# A nanobody against a bacterial YCII-related protein

## The starting interface

The starting design is a 115-residue nanobody set against a bacterial YCII-related domain-containing protein. All structures and binding outcomes here come from computation, not experiment.

Target: MKFLVSVIDSQTRSPHTPQEIKAIDDFNDKLSAHGQRIFAGGLDSPASAIVFDNRNGANKSSEGPFISSDEFFSGFWIIEAESMEIAKELAAEGSRSCNRKVELRPLLG

Starting nanobody: QVQLVESGGGLVQAGGSLRLSCAASGFTVRTNYMYWYRQAPGKEREWVAAISGTIGTKEYADSVKGRFTISRDNAKNTVYLQMNSLKPEDTAVYYCYVYRGGSYWGQGTQVTVSA

The two are predicted to dock like this:
Amino acid sequence: MKFLVSVIDSQTRSPHTPQEIKAIDDFNDKLSAHGQRIFAGGLDSPASAIVFDNRNGANKSSEGPFISSDEFFSGFWIIEAESMEIAKELAAEGSRSCNRKVELRPLLG
Amino acid sequence: QVQLVESGGGLVQAGGSLRLSCAASGFTVRTNYMYWYRQAPGKEREWVAAISGTIGTKEYADSVKGRFTISRDNAKNTVYLQMNSLKPEDTAVYYCYVYRGGSYWGQGTQVTVSA
């Protein structure tokens, strides 16, 4: 089963401490060693986002994120896990490792 | 292969200035969050400054705000740290850092600020 684990950050955040960086690296290594890391990446600042809205021929776009919030996505993992129970454990571990809120959401398919 | 090479460190008197460079290869600095960290003797490595990818938003640790400026030259694929009004407490090894699905550190450049 595949899951999206989104990392959530805030405007009051500090960049990761070196201890957090090491924990993230160790977590990434663990995921890879068990074949659980499909892809991961950091996201650029939400100020770099662009929203396109062409529903019903609207032809609209705007700079910035799709919702005005103190919280925003700063990174993600796409993981492979045998069950939802294992995916929950991995997401909890990911949250501890990066010291950030995360959202676990199953991929369809 | 991702590589980061810092340069421009040295010995400077308090109140002086230095400009550090981080030459990047194996990726494009313009589309990556780039960071400076530093480590003083006997201390933990700490964050100093960051520049976001496409937009180039700049962020600074409180201890260096108003004295340090992060910048980049996308044509040279290089990130800079202009350090002004240097203090003895700025003495450290300065590291360039990027996250690209894993952590990549430069080897560091020594900055020594004498009283």

Residues are numbered sequentially along each chain, without an antibody numbering scheme.

The nanobody's CDR3 lies along a target helix: Tyr97 rests against target Ile21, Tyr99 meets target Ile24 and hydrogen-bonds to target Asn28, and Ser103 bonds to target Asp25. The Gly101 backbone reaches target Arg37. Framework residues Tyr37, Arg45 and Trp105 cover target Pro18 and Ile21, with Tyr37 also bonding to the target's His16 backbone. Tyr35 and Trp47 sit against target Pro15.

In CDR2, the Gly53 and Thr54 backbones hydrogen-bond to target Asp44, and Ile55 covers target Ala47 and Ser48. Nearby, Tyr33 of CDR1 leans on target Ser45.

Each design mutates the reference, meaning the best nanobody so far, and is compared with it.

## Across the three CDR loops

Design 1. What happens with Ser52His in CDR2 and Tyr99His in CDR3?

Result: The design ranks far lower. Ser52 only grazes target Asp44 and Ser45, whereas Tyr99 engages target Ile24 and Asn28. The mutant cannot be placed reliably, so its contacts are unknown. The shorter histidine may fail to reach the helix, but either mutation could be responsible.

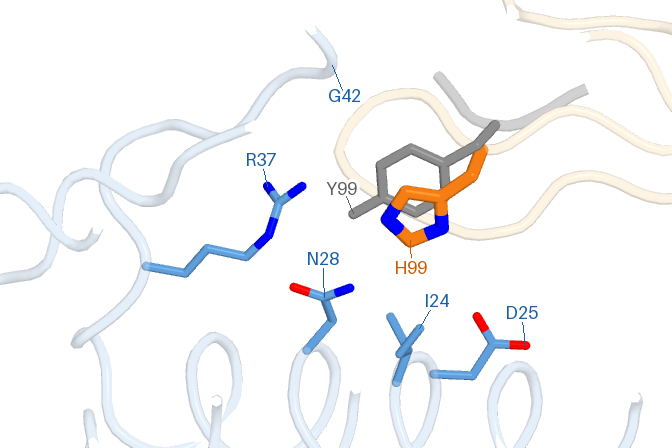
Tyr99His near target Ile24, Asp25 and Asn28, with the old side chain gray, the new one orange and target residues blue. Each close-up shows one of several predicted models, with close polar atoms joined by dashes; some don't hold up in repeat predictions, and the text doesn't count them.

Design 2. How do Arg30Ser in CDR1 and Gly102Arg in CDR3 fare?

Result: The pair makes a better predicted binder and becomes the reference. Position 30 makes no lasting contact either way. Like the glycine, Arg102 brushes target Asp25, and it also skims target Arg37. Ser103 gains a backbone hydrogen bond to that aspartate, while Tyr37 leaves target Pro18. A positive charge plausibly suits this acidic spot, though neither mutation is tested alone.

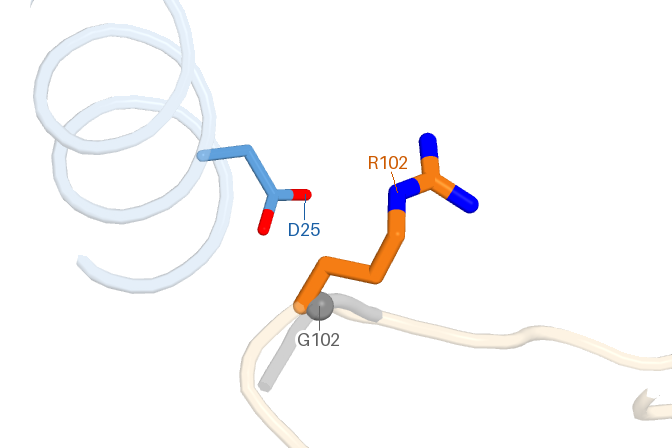
Gly102Arg beside target Asp25.

Design 3. What follows from Tyr33Gln with Tyr97Val?

Result: Binding is predicted to be weaker. Gln33 gives up the tyrosine's contact with target Ser45 and only grazes target Arg13, while Val97 falls short of target Ile21. Gly53 loses its bond to target Asp44. Arg102 gains a salt bridge to target Asp25, but that apparently cannot make up for removing the rings.

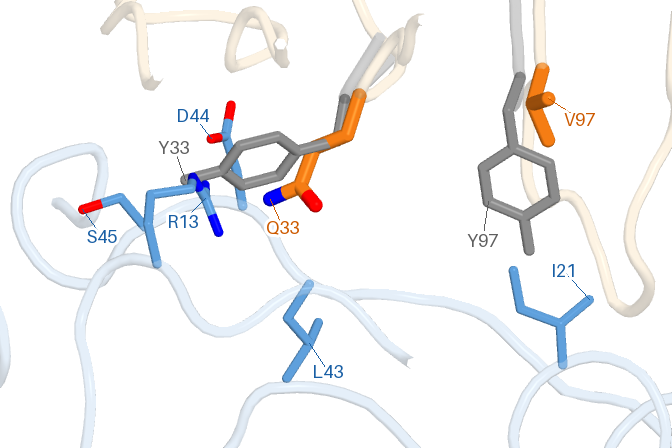
Tyr33Gln and Tyr97Val with target Arg13, Ile21 and Ser45.

Design 4. What about Tyr33Glu with Ser52Met?

Result: This design ranks lower. Glu33 trades target Ser45 for glancing contact with target Arg13 and Leu43. Met52 loses the serine's light touch on target Asp44 and Ser45, and the Gly53 bond disappears. An acid may be unwelcome so near the target's aspartate, or methionine may be too large.

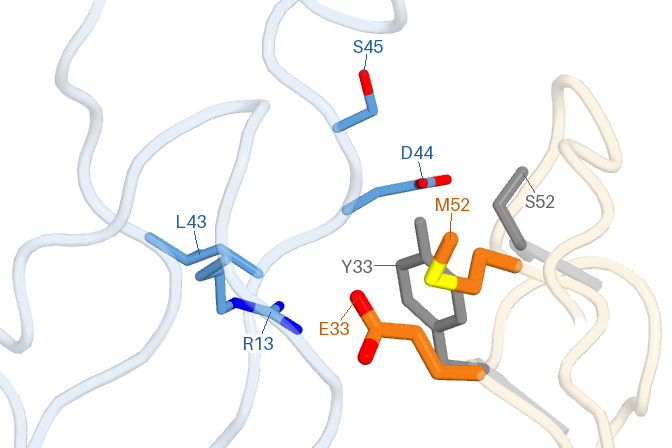
Tyr33Glu and Ser52Met near target Arg13, Leu43, Asp44 and Ser45.

## The aromatic positions and their neighbours

Design 5. What does Tyr97Phe do by itself?

Result: It is predicted to stabilize the complex, and Phe97 joins the reference. Both rings lie against target Ile21, so removing the hydroxyl probably gives that hydrophobic side chain a better-matched partner. Tyr99 gains a hydrogen bond to target Asp25, while Gly101 loses its bond to target Arg37.

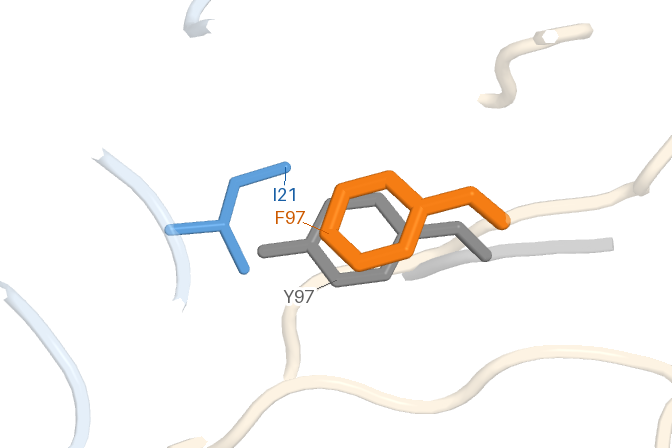
Tyr97Phe beside target Ile21.

Design 6. How does the nanobody respond to Tyr33Asn and, in CDR2, Thr57Ala?

Result: It becomes a far poorer predicted binder. In the reference, Tyr33 now rests against target Asp44, and Thr57 skims target Ser45 and Ala47. No dependable pose emerges for the mutant. Losing the large ring seems the likelier cause, although the two effects cannot be separated.

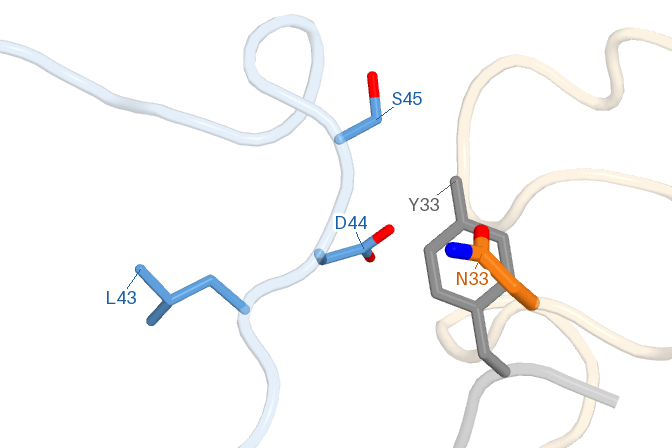
Tyr33Asn near target Leu43, Asp44 and Ser45.

Design 7. What comes of Phe97Met and Ser103Thr, both in CDR3?

Result: The design ranks much lower. Phe97 covers target Ile21, and Ser103 bonds to target Asp25 through both backbone and side chain; the mutant's position is too uncertain to compare. Methionine stays hydrophobic but lacks a rigid face, and threonine keeps the hydroxyl but adds a methyl. Either difference might spoil the fit.

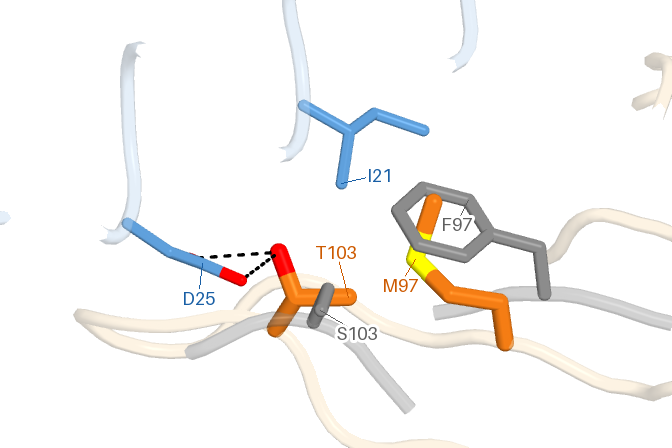
Phe97Met and Ser103Thr with target Ile21 and Asp25.

Design 8. What is the effect of Tyr33Lys with Ser52Thr?

Result: The pair is predicted to bind more weakly. Lys33 forms no persistent contact where the tyrosine met target Asp44, despite its complementary charge. Thr52 brushes target Asp44 and Ser45 just as serine does, which points to the lost ring as the probable cost.

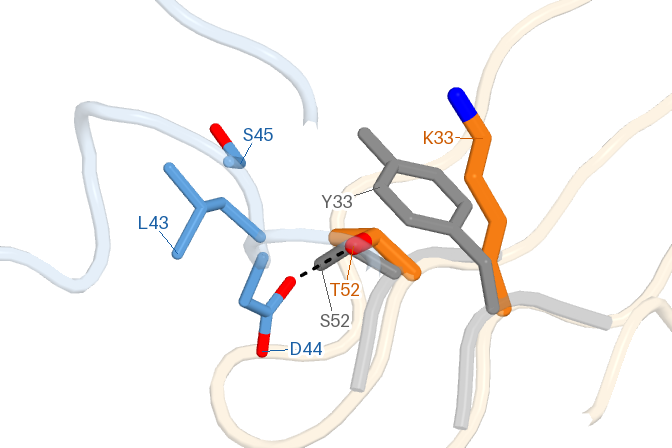
Tyr33Lys and Ser52Thr near target Leu43, Asp44 and Ser45.

## CDR2 and the tip of CDR3

Design 9. Does Thr54Asn change anything?

Result: The ranking is essentially unchanged, and the reference keeps Thr54. Threonine bonds to target Asp44 through its backbone, and asparagine also hydrogen-bonds to that residue. The two small polar residues seem to serve about equally well.

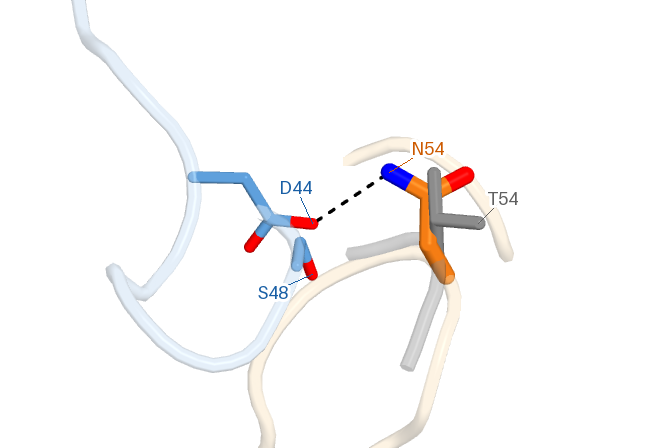
Thr54Asn with target Asp44 and Ser48.

Design 10. How do Arg100Asp and Arg102Gly affect the complex?

Result: They are predicted to destabilize it. Position 100 stays clear of the target either way, but Gly102 loses the arginine's light contact with target Asp25 and Asp29. The Tyr99 bond and the Ser103 backbone bond to target Asp25 also go. Making CDR3 this much more negative probably suits the acidic helix poorly.

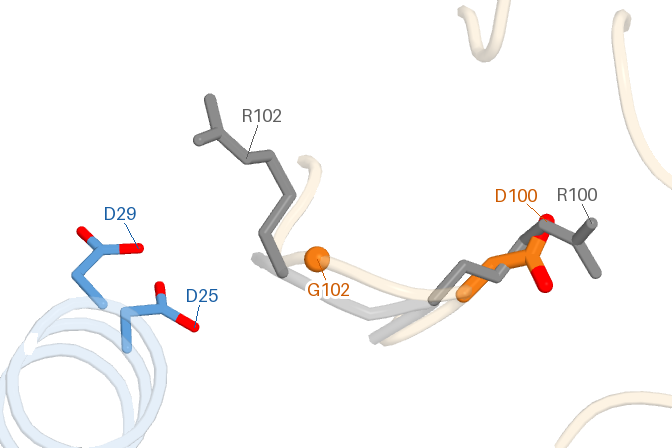
Arg100Asp and Arg102Gly near target Asp25 and Asp29.

Design 11. What does Ser52Ile do alone?

Result: It yields a poorer predicted binder. Serine grazes target Asp44 and Ser45, isoleucine only the aspartate. Tyr33 gains hydrogen bonds to the backbone of target Leu43 and Ser45, but Gly53 loses its bond to target Asp44. The added bulk may nudge CDR2 out of place.

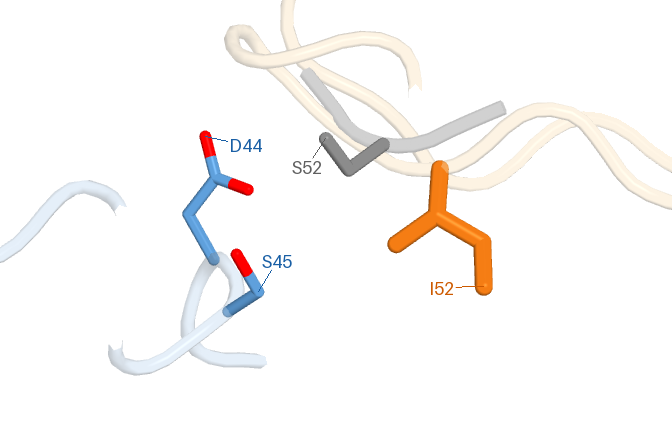
Ser52Ile beside target Asp44 and Ser45.

Design 12. And Ser52Tyr?

Result: The design ranks lower. Tyr52 leaves the serine's partners and merely skims target Pro15. Tyr33 picks up a bond to the target's Ser45 backbone, and the Gly53 bond is again lost. Together with isoleucine, this suggests limited room at position 52.

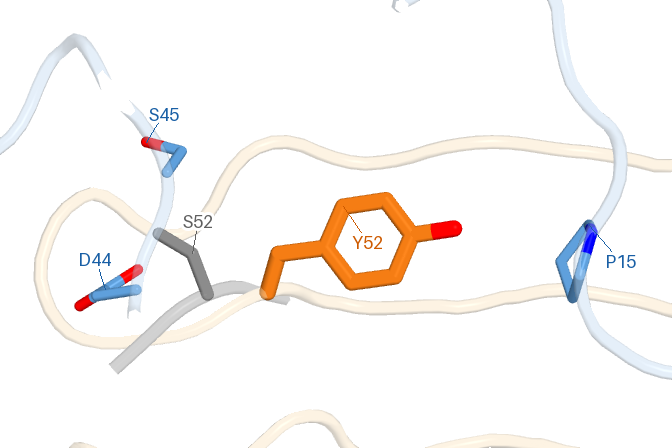
Ser52Tyr with target Pro15, Asp44 and Ser45.

## Around the target's proline and aspartate loops

Design 13. What happens with Tyr35Val in CDR1 and Gly101Asp in CDR3?

Result: The design is predicted to bind more tightly and becomes the reference. Val35 keeps the tyrosine's contact with target Pro15, and Tyr33 moves from target Asp44 onto that proline, perhaps into space that valine frees. Gly101 brushes target Asn28 and Arg37; Asp101 brushes only the arginine, whose charge may suit it. Neither mutation can be credited alone. The Gly53 bond is lost here too, so it is apparently dispensable.

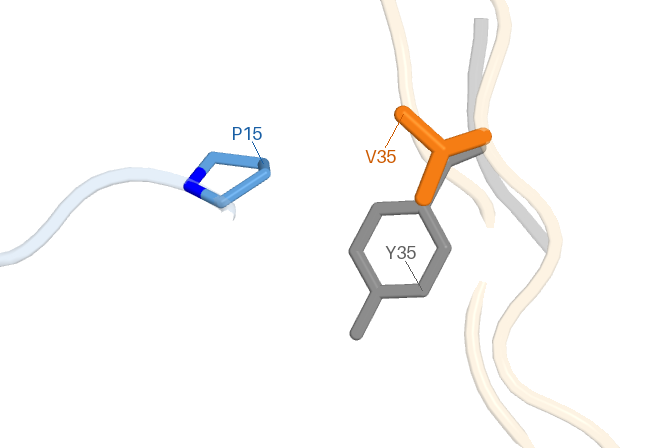
Tyr35Val beside target Pro15.

Design 14. How does Ser52Tyr fare alongside Phe97Tyr?

Result: Predicted binding is much weaker. Tyr52 settles against target Ser45, where serine only grazed target Asp44, and Tyr97 still meets target Ile21. However, Ile55 leaves target Ser48, and Tyr99 loses both target Ile21 and its bond to target Asp25. Each tyrosine was the less favored option in an earlier single comparison, so both probably contribute.

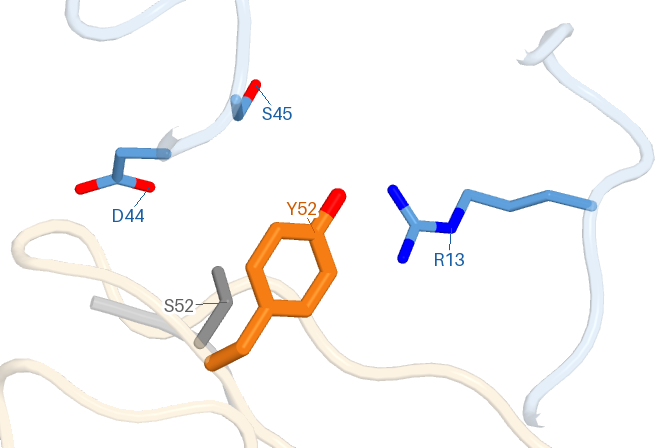
Ser52Tyr near target Arg13, Asp44 and Ser45.

Design 15. What about Thr31Ile in CDR1 with Ser52Thr?

Result: The design ranks about level with the reference, which is retained. Neither residue at position 31 holds a target contact, and Thr52 gives up only a faint touch on target Asp44. Threonine appears small enough to be tolerated at position 52.

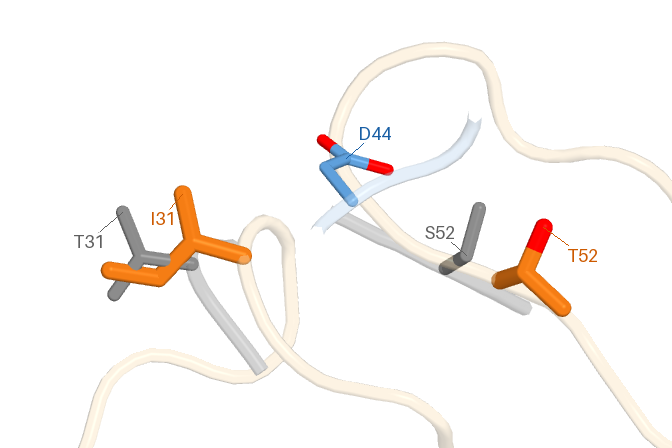
Thr31Ile and Ser52Thr with target Asp44.

## CDR3 along the helix

Design 16. What follows from Phe97Ile with Tyr99Gly?

Result: These mutations are predicted to destabilize the complex greatly. Phe97 covers target Ile21, while Tyr99 by now spans target Ile21, Ile24 and Asp25 and hydrogen-bonds to target Asp25 and Asn28. The mutant finds no trustworthy placement. Glycine offers no side chain, and isoleucine probably cannot replace a broad ring.

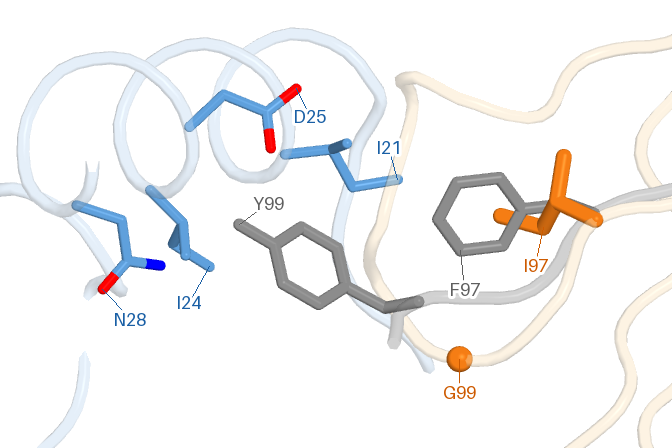
Phe97Ile and Tyr99Gly, overlaid on the reference's pose, with target Ile21, Ile24, Asp25 and Asn28.

Design 17. How do Tyr33Arg and Tyr99Val compare with the two tyrosines?

Result: They make a much poorer predicted binder. Arg33 loses target Pro15, Val99 loses all hold on the helix, and Trp47 leaves target Ser14. The Asp101 backbone gains a bond to target Arg37, and Arg102 a salt bridge to target Asp29. These polar additions seem a poor exchange for aromatic packing.

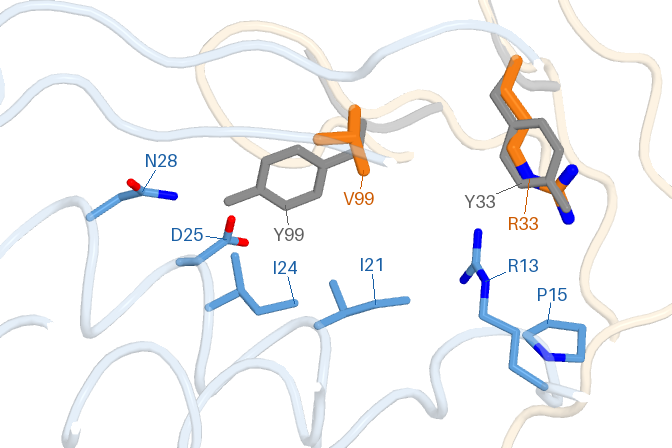
Tyr33Arg and Tyr99Val with target Pro15, Ile21, Ile24, Asp25 and Asn28.

Design 18. What is the effect of Tyr99Gln with Arg102Ser?

Result: The design ranks far lower. In the reference, Tyr99 grips the helix and Arg102 forms a salt bridge with target Asp25; the mutant's pose is unresolved. Glutamine can hydrogen-bond but has no ring, and serine has no charge, so both may weaken the modelled hold on the same patch.

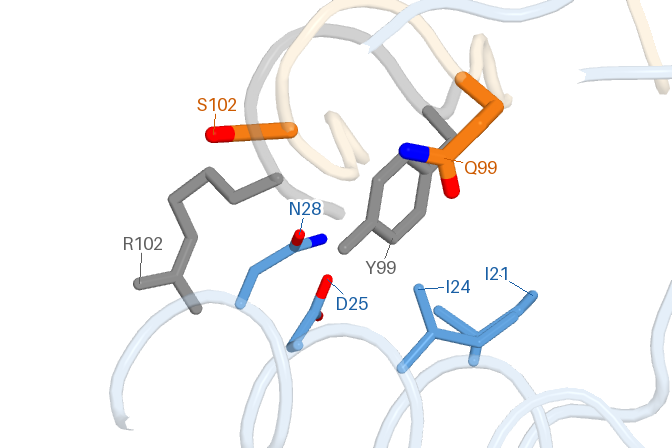
Tyr99Gln and Arg102Ser near target Ile21, Ile24, Asp25 and Asn28.

## The whole interface

Design 13 is the best overall, carrying Arg30Ser, Tyr35Val, Tyr97Phe, Gly101Asp and Gly102Arg. It ranks far higher than the starting nanobody, and its interface is predicted with moderate confidence.

Final nanobody: QVQLVESGGGLVQAGGSLRLSCAASGFTVSTNYMVWYRQAPGKEREWVAAISGTIGTKEYADSVKGRFTISRDNAKNTVYLQMNSLKPEDTAVYYCFVYRDRSYWGQGTQVTVSA

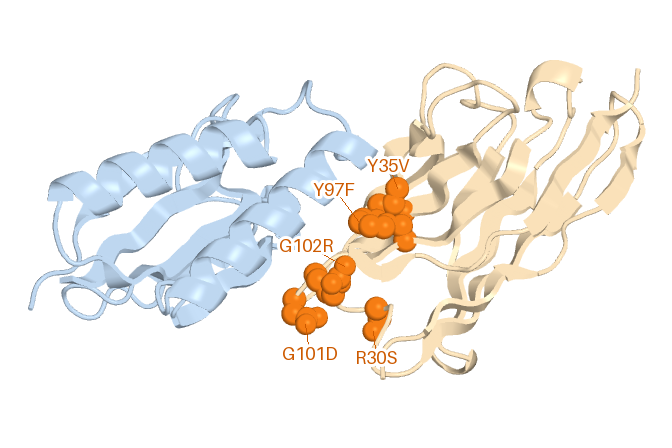
The final complex, with the target pale blue, the nanobody pale orange and side chains that differ from the start as orange spheres.

The predictions favor aromatic cover for the target's helix. Phenylalanine at nanobody position 97 suits target Ile21, which framework Tyr37 and Trp105 also contact. Tyr99 combines a ring for the target's isoleucines with a hydroxyl for its Asp25 and Asn28. Arg102 and Ser103 supply charge and hydrogen bonds to target Asp25.

Around target Pro15, the favored arrangement is Tyr33 and Trp47 with a compact valine at position 35, although valine is tested only together with Asp101. Near target Asp44, the predictions prefer small polar residues: serine or threonine at nanobody position 52, and threonine or asparagine at 54. Ile55, never varied, covers target Ala47 and Ser48.

They disfavor bulk at position 52 and stripping positive charge from the tip of CDR3. Above all, every design that replaces Tyr33 or Tyr99, or removes the ring at 97, ranks lower. Each of those also carries a second mutation, but the consistent pattern argues for keeping these rings.